Designing a nanobody against an arginine transporter from Thioclava atlantica

This site on the Thioclava atlantica arginine transporter poses a mixed chemical problem. Its helices present methionine and phenylalanine beside charged side chains, while a short loop offers backbone groups for hydrogen bonding. A binder must cover the nonpolar surface without stranding polar groups away from water.

Target sequence: MTFKTTLGLCAFAGAMAIASGASAGAIDSACQTSGRANDPGICSCIQQVADMTLSNRDQRRAASLFRDPEKAQDVRMSDRKSDADFWDRYKNFASTAEGFCNQ

Starting nanobody: QVQLQESGGGLVQAGGSLRLSCVASGRDFRITTAVWFRQAPGKERKFVAAIKGGITNYAESVKGRFTISRDNAKNTVHLQMNSLKPEDTAVYYCHSSNSDNNDYYWGKGTQVTVSS

Predicted complex (target, then binder):
């Protein structure tokens, strides 16, 4: 079991959470549009984690993976060093979000 | 050049305590956000604790036993680990990042071993 990130972030079930007043970062926006909003505030919490673990550039890339889980698998399986480095940072973000927000 | 250095690891009996430190070198870098991760042999790196500003949070498995704190004057982040269990055995890594650019900083890790 290597990648909570692919399903853990994308597979949060539920209705949309309306994160009122959040500075709508890329992660928050992608989280809300993915249909994860059953738990109010989860998308805002995940955005806070992104702000702790990812640069703004990496947040935009990670948001695209929320929208397209098959792309996440492509990045995970890529032989390119830049993809492997990004995937490591993405895993740290996802592990932190799982530990920080699923309480 | 910014480097993070962890210290304070070691061998301790179950129920004991350790205090980890993470110091940033480099005059122009201040730790404002820090995350501790740990990695047990053969396992993925897992979140332990985070601090951003005055806000802290913890993995459920360590809540109530571990305390993360920041010493702004010394540009140092600490992880106080109490009531240690064998399951806490891992290499502990300090991490900090700057969301405004693509700069990510890791320490080399410090081993914590908790014996029964």
């Amino acid at each position: 079991m290597t990648f909570k990130t692919t399903l853990g972030l994308c597979a949060f079930a539920g209705a949309m959470a309306i994160a009122s007043g959040a500075s709508a970062g890329a992660i928050d926006s992608a989280c809300q549009t993915s249909g994860r909003a059953n738990d109010p505030g989860i998308c805002s919490c995940i955005q806070q984690v992104a702000d702790m673990t990812l640069s703004n550039r990496d947040q935009r890339r990670a948001a695209s993976l929320f929208r397209d889980p098959e792309k996440a698998q492509d990045v995970r399986m890529s032989d390119r060093k830049s993809d492997a480095d990004f995937w490591d940072r993405y895993k740290n973000f996802a592990s932190t979000a799982e530990g920080f927000c699923n309480q | 050049q910014v480097q993070l250095q962890e210290s304070g690891g070691g061998l301790v009996q179950a129920g004991g305590s350790l205090r980890l430190s993470c110091v940033a070198s480099g005059r122009d870098f201040r730790i404002t956000t820090a995350v501790w991760f740990r990695q047990a042999p053969g396992k993925e790196r897992k979140f332990v604790a985070a601090i951003k500003g005055g806000i802290t949070n913890y993995a459920e498995s360590v809540k109530g036993r571990f305390t993360i704190s920041r010493d702004n004057a010394k540009n140092t982040v600490h992880l106080q680990m109490n009531s240690l269990k064998p399951e806490d055995t891992a290499v502990y890594y300090c991490h900090s990042s700057n969301s405004d650019n693509n700069d990510y900083y890791w320490g080399k890790g410090t081993q914590v071993t908790v014996s029964s």

All structures and outcomes here are computed predictions, not measurements. Numbering runs sequentially along each chain and follows no antibody scheme.

Initially, the nanobody's CDR1 and CDR2 loops meet target M52 and F100, CDR3 follows the target from M52 to D58, and the framework rests against the helix bearing D88 and N92. Each round alters the current lead, the best binder so far.

1. With N to I at position 57 and N to Y at position 102, the binder is predicted to bind less strongly. In the lead, CDR2 residue N57 hydrogen-bonds to the backbone of target F100, and CDR3 residue N102 to target S55. Losing these amides may be costly, but the variant has no reliable pose, and neither substitution can be singled out.

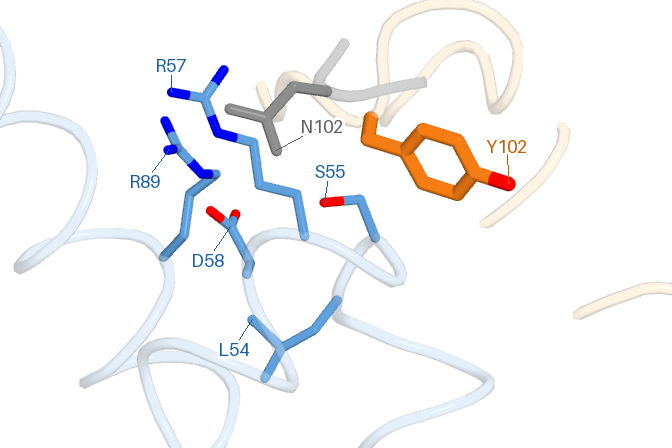
N to Y at position 102, with the old side chain gray, the new one orange, and target residues including S55 and R57 blue. Here and below, any dashes link polar atoms that lie close in one sampled model; only those that persist from model to model count as bonds in the text.

2. For the binder carrying D to E at position 100 and Y to H at position 104, predicted association is strongly disfavored relative to the current lead. Binder D100 only grazes target N56, whereas Y104 lies against target L54, S55, D58 and R89 and hydrogen-bonds to S55 and D58. The shorter histidine may fail to sustain that network, though its placement is uncertain.

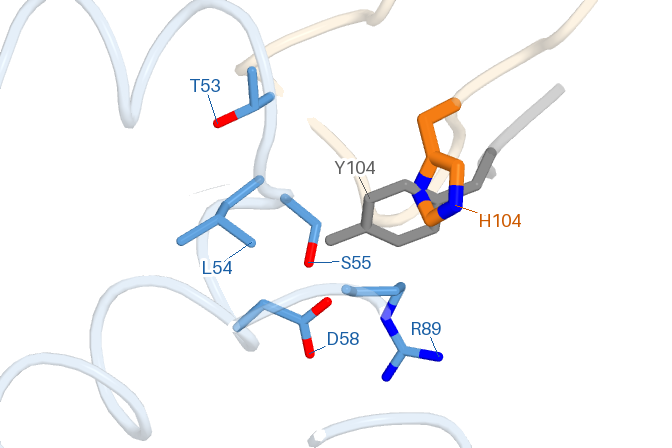
Y to H at position 104, near target L54, S55, D58 and R89.

3. Carrying S to G at position 97 and N to H at position 101, the modelled complex appears far less stable than the lead. Binder S97 hydrogen-bonds to the backbone of target M52, while N101 merely brushes target S55. Glycine removes the hydroxyl and may loosen CDR3, but no dependable pose emerges and either change could be responsible.

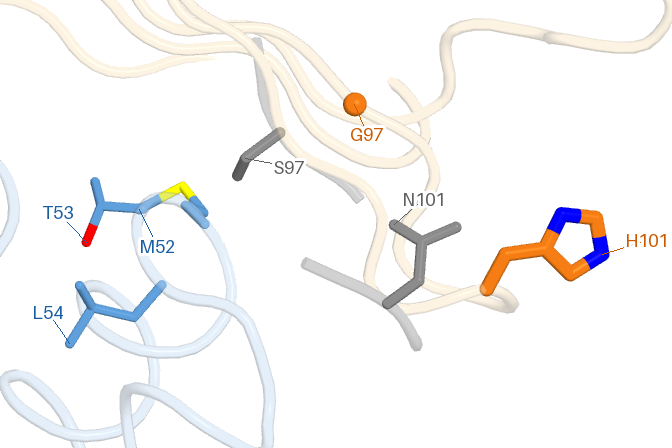
S to G at position 97 and N to H at position 101, with target M52, T53 and L54.

4. With D to G at position 100 alone, the binder is expected to bind much less strongly. The aspartate's marginal contact with target N56 does not explain this, and the variant cannot be placed reliably. Perhaps D100 helps shape CDR3.

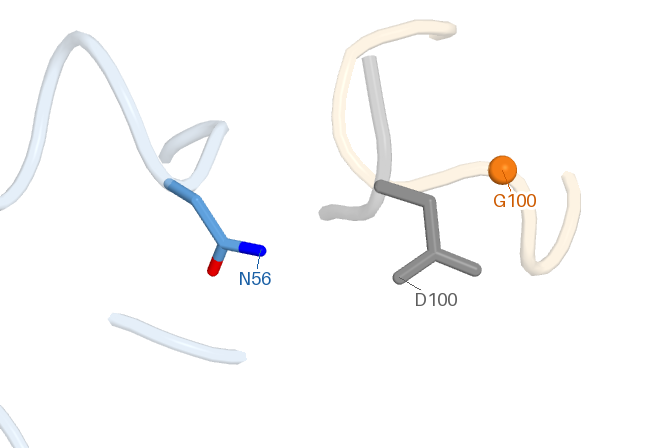
D to G at position 100, overlaid on the earlier pose beside target N56.

5. For N to D at position 102 with Y to H at position 104, computed association is on par with the lead, which stays. H104 keeps the hydrogen bond to the backbone of target S55 but loses D58, and D102 makes only glancing contact. Binder N101 gains a bond to the backbone of target L54, perhaps offsetting those that S97 and S99 lose.

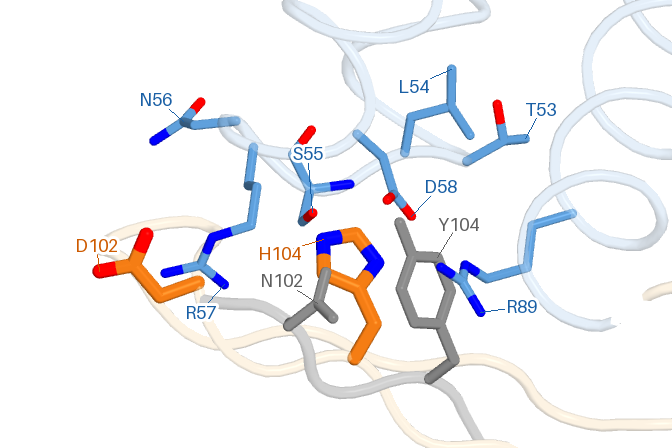
Y to H at position 104 and N to D at position 102, with target T53 through D58 and R89.

6. Carrying Y to G at position 104, the predicted complex appears less stable and has no well-defined pose. Glycine offers neither ring nor hydroxyl, so the likely cost is the tyrosine's packing and hydrogen bonding around target S55 and D58.

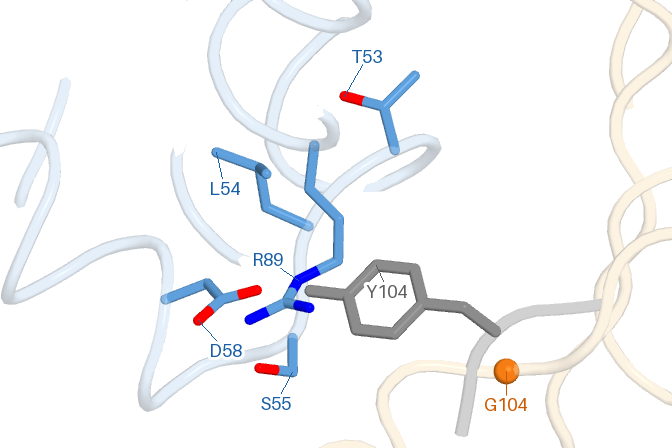
Y to G at position 104, near target S55, D58 and R89.

7. With N to D at position 101, the binder is predicted to bind far less strongly. The substitution preserves size but adds negative charge. N101 scarcely reaches target S55 and the new pose is unresolved, so contacts leave the loss unexplained.

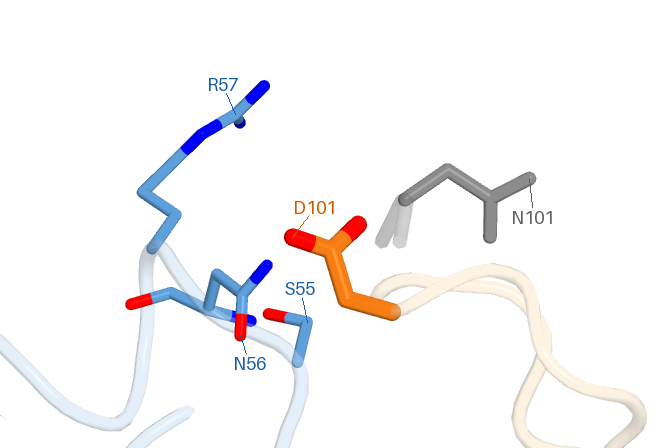
N to D at position 101, overlaid on the earlier pose near target S55, N56 and R57.

8. For Y to W at position 104, modelled association is disfavored, with no trustworthy pose. Tryptophan is bulkier and lacks the hydroxyl that suits target S55 and D58, suggesting that an aromatic ring alone is insufficient here.

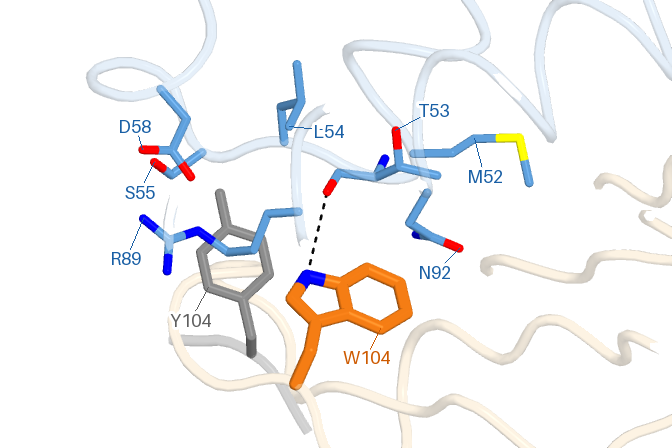
Y to W at position 104, with target residues including S55, D58 and R89.

9. Carrying A to V at position 34, the computed complex appears more stable, and this variant becomes the lead. Neither residue at this CDR1 position makes steady target contact, so the effect seems indirect. The branched valine may improve the nanobody's own packing.

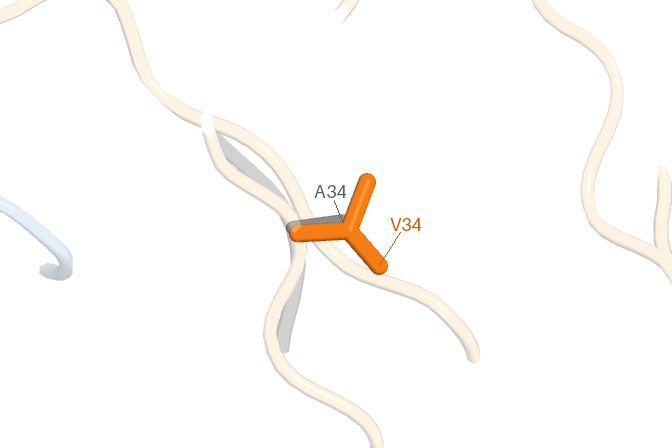
A to V at position 34, with no target residue close enough to draw.

10. With S to K at position 99, the binder is expected to bind more strongly, and the substitution is kept. This CDR3 position retains its main-chain hydrogen bond with target N56, and the longer lysine now rests against target D51. Their opposite charges may help as well.

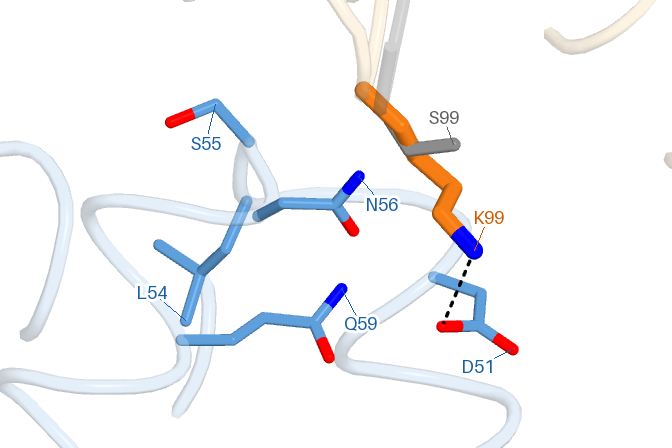
S to K at position 99, near target D51, N56 and Q59.

11. For T to D at position 33, V to N at position 35 and Y to F at position 58, predicted association is heavily disfavored. Binder N35 gains packing and a hydrogen bond to the backbone of target M52, but position 33 loses its contact with that methionine. Binder positions 58 and 63 both lose hydrogen bonds to target Q103. The losses plausibly outweigh the gain.

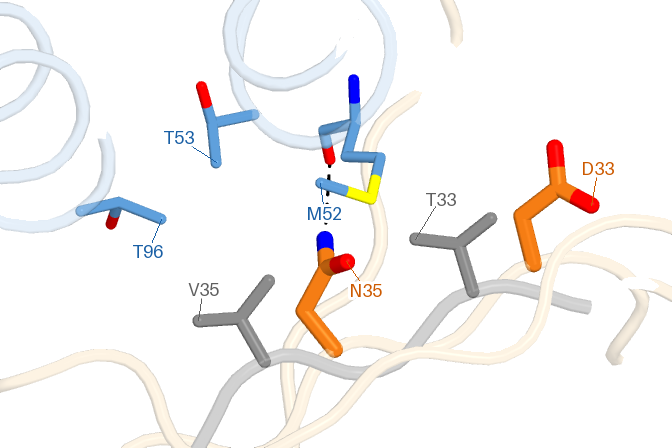
V to N at position 35 and T to D at position 33, with target M52, T53 and T96.

12. Carrying Y to H at position 104 alone, the modelled complex appears far less stable and has no reliable pose. This lead seems to depend on the tyrosine's contacts, including its bonds to target S55 and D58. Histidine is tolerated alongside binder D102 in round 5, so context probably matters.

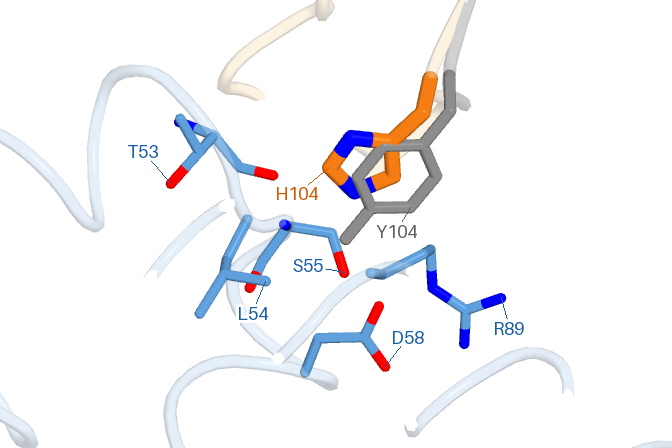
Y to H at position 104, overlaid on the earlier pose near target S55, D58 and R89.

13. With N to R at position 57 and N to D at position 102, the binder is predicted to bind more strongly, and both enter the lead. Binder R57 still lies against target F100, although the hydrogen bond there is lost, as is packing by binder F47. D102 keeps the asparagine's contacts with target S55 and R57, and its charge may suit that arginine. The two contributions cannot be separated.

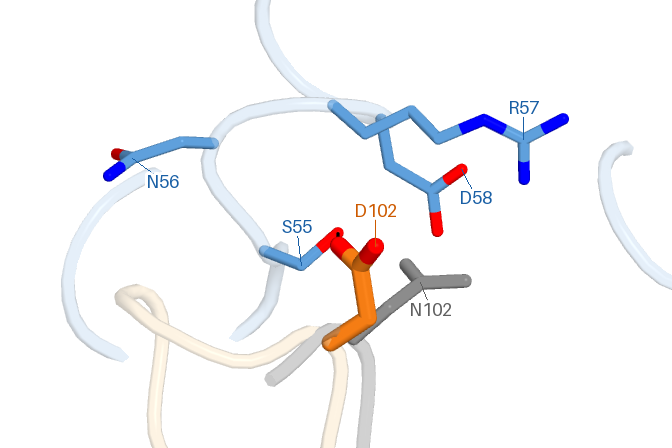
N to D at position 102, beside target S55, N56, R57 and D58.

14. For K to L at position 52, S to F at position 97 and Y to H at position 104, computed association is favored, and all three are carried forward. Where K52 meets only target M52, leucine also covers V49 and F100. F97 trades the serine's hydrogen bond for packing along target M52 to S55, while H104 retains only target R89. Binder K99 leaves target D51 and loses its main-chain bond with N56, but bonds to the backbone of L54. Broader nonpolar burial may repay the lost polar contacts, though no single substitution can claim the gain.

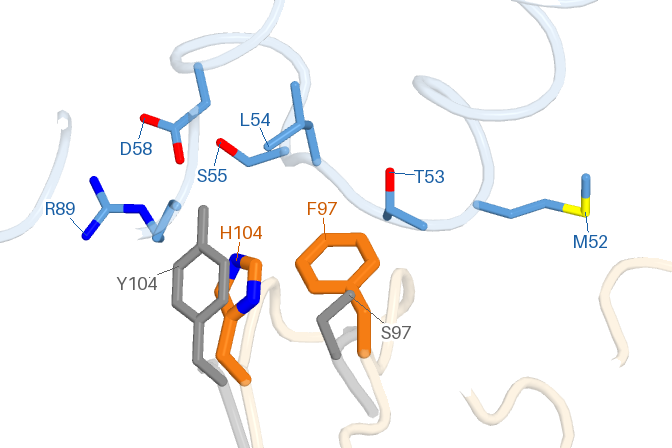
Y to H at position 104 and S to F at position 97, with the old binder overlaid on the new pose near target M52 through S55 and R89.

15. Carrying I to L at position 31, I to S at position 55 and N to D at position 98, the predicted complex appears less stable. Binder positions 31 and 98 make no steady target contact before or after. Serine gives up most of the isoleucine's contact with target F100, and binder L52 loses target V49. Thinner nonpolar cover is one possible cause.

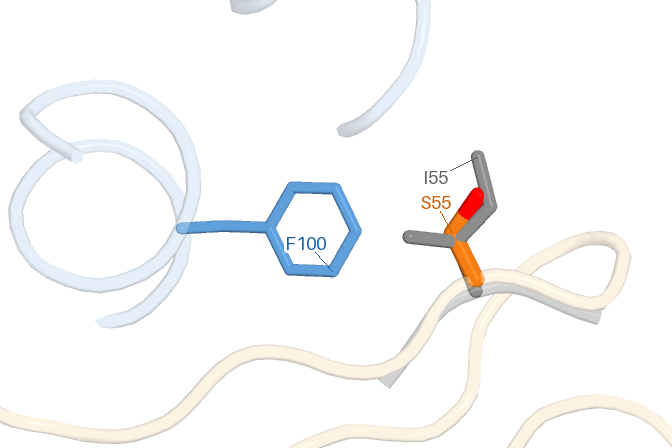
I to S at position 55, beside target F100.

16. With D to S at position 28, the binder is expected to bind about as strongly, and the lead stays. This fits a CDR1 position where neither side chain steadily engages the target.

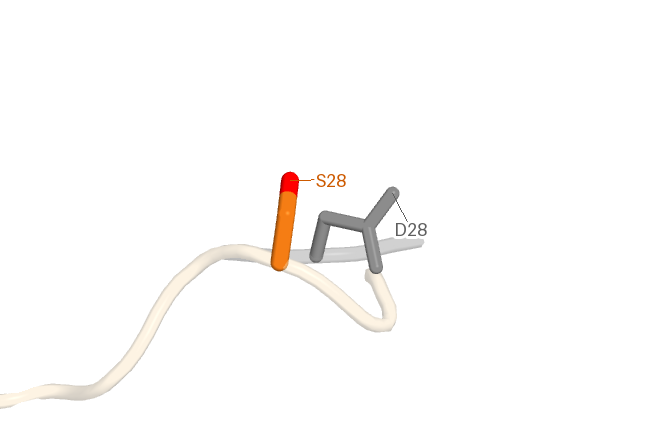
D to S at position 28, with no target residue near enough to show.

17. For D to S at position 28, T to N at position 33 and I to S at position 55, modelled association is on par with the lead, which is retained. Binder S55 again only skims target F100, while N33 packs against target M52, which threonine just grazes. These effects may cancel, or the loss in round 15 may owe more to its other substitutions.

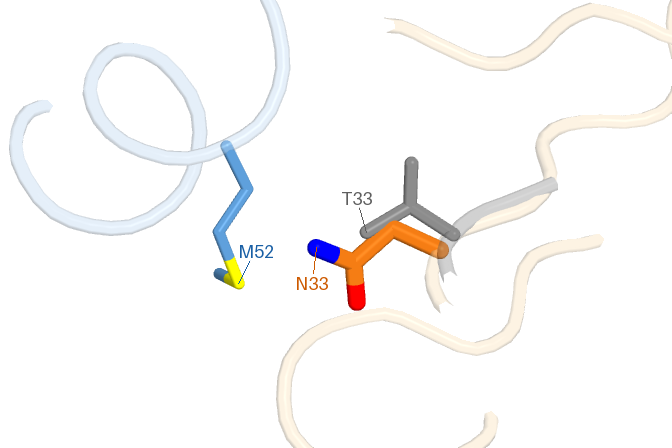
T to N at position 33, beside target M52.

The best design is the lead from round 14, carrying V34, L52, R57, F97, K99, D102 and H104. It is predicted to bind far better than the starting nanobody, with a confidently modelled interface.

Final sequence: QVQLQESGGGLVQAGGSLRLSCVASGRDFRITTVVWFRQAPGKERKFVAAILGGITRYAESVKGRFTISRDNAKNTVHLQMNSLKPEDTAVYYCHSFNKDNDDHYWGKGTQVTVSS

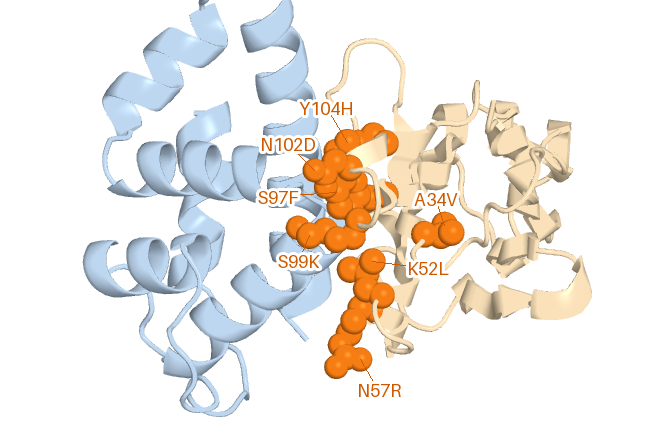
The final complex, with the target pale blue, the binder pale orange, and side chains that differ from the start as orange spheres.

The predictions favor nonpolar cover over target V49, M52 and F100, supplied by binder A50, L52, I55 and F97, with R57 also lying against F100. They retain a framework grip on the neighboring helix surface: binder F37 and W106 against target N92, F47 against S95, T96 and G99, and salt bridges from binder E44 and R45 to target K91 and D88. Binder Y58 and K63 hydrogen-bond to target Q103.

Elsewhere in the binder, the predictions favor valine at 34 and lysine at 99. Position 104 prefers tyrosine to glycine or tryptophan, and accepts histidine only in variants that also carry D102. Glycine at 100 and aspartate at 101 are best avoided, even though the original residues hardly touch the target.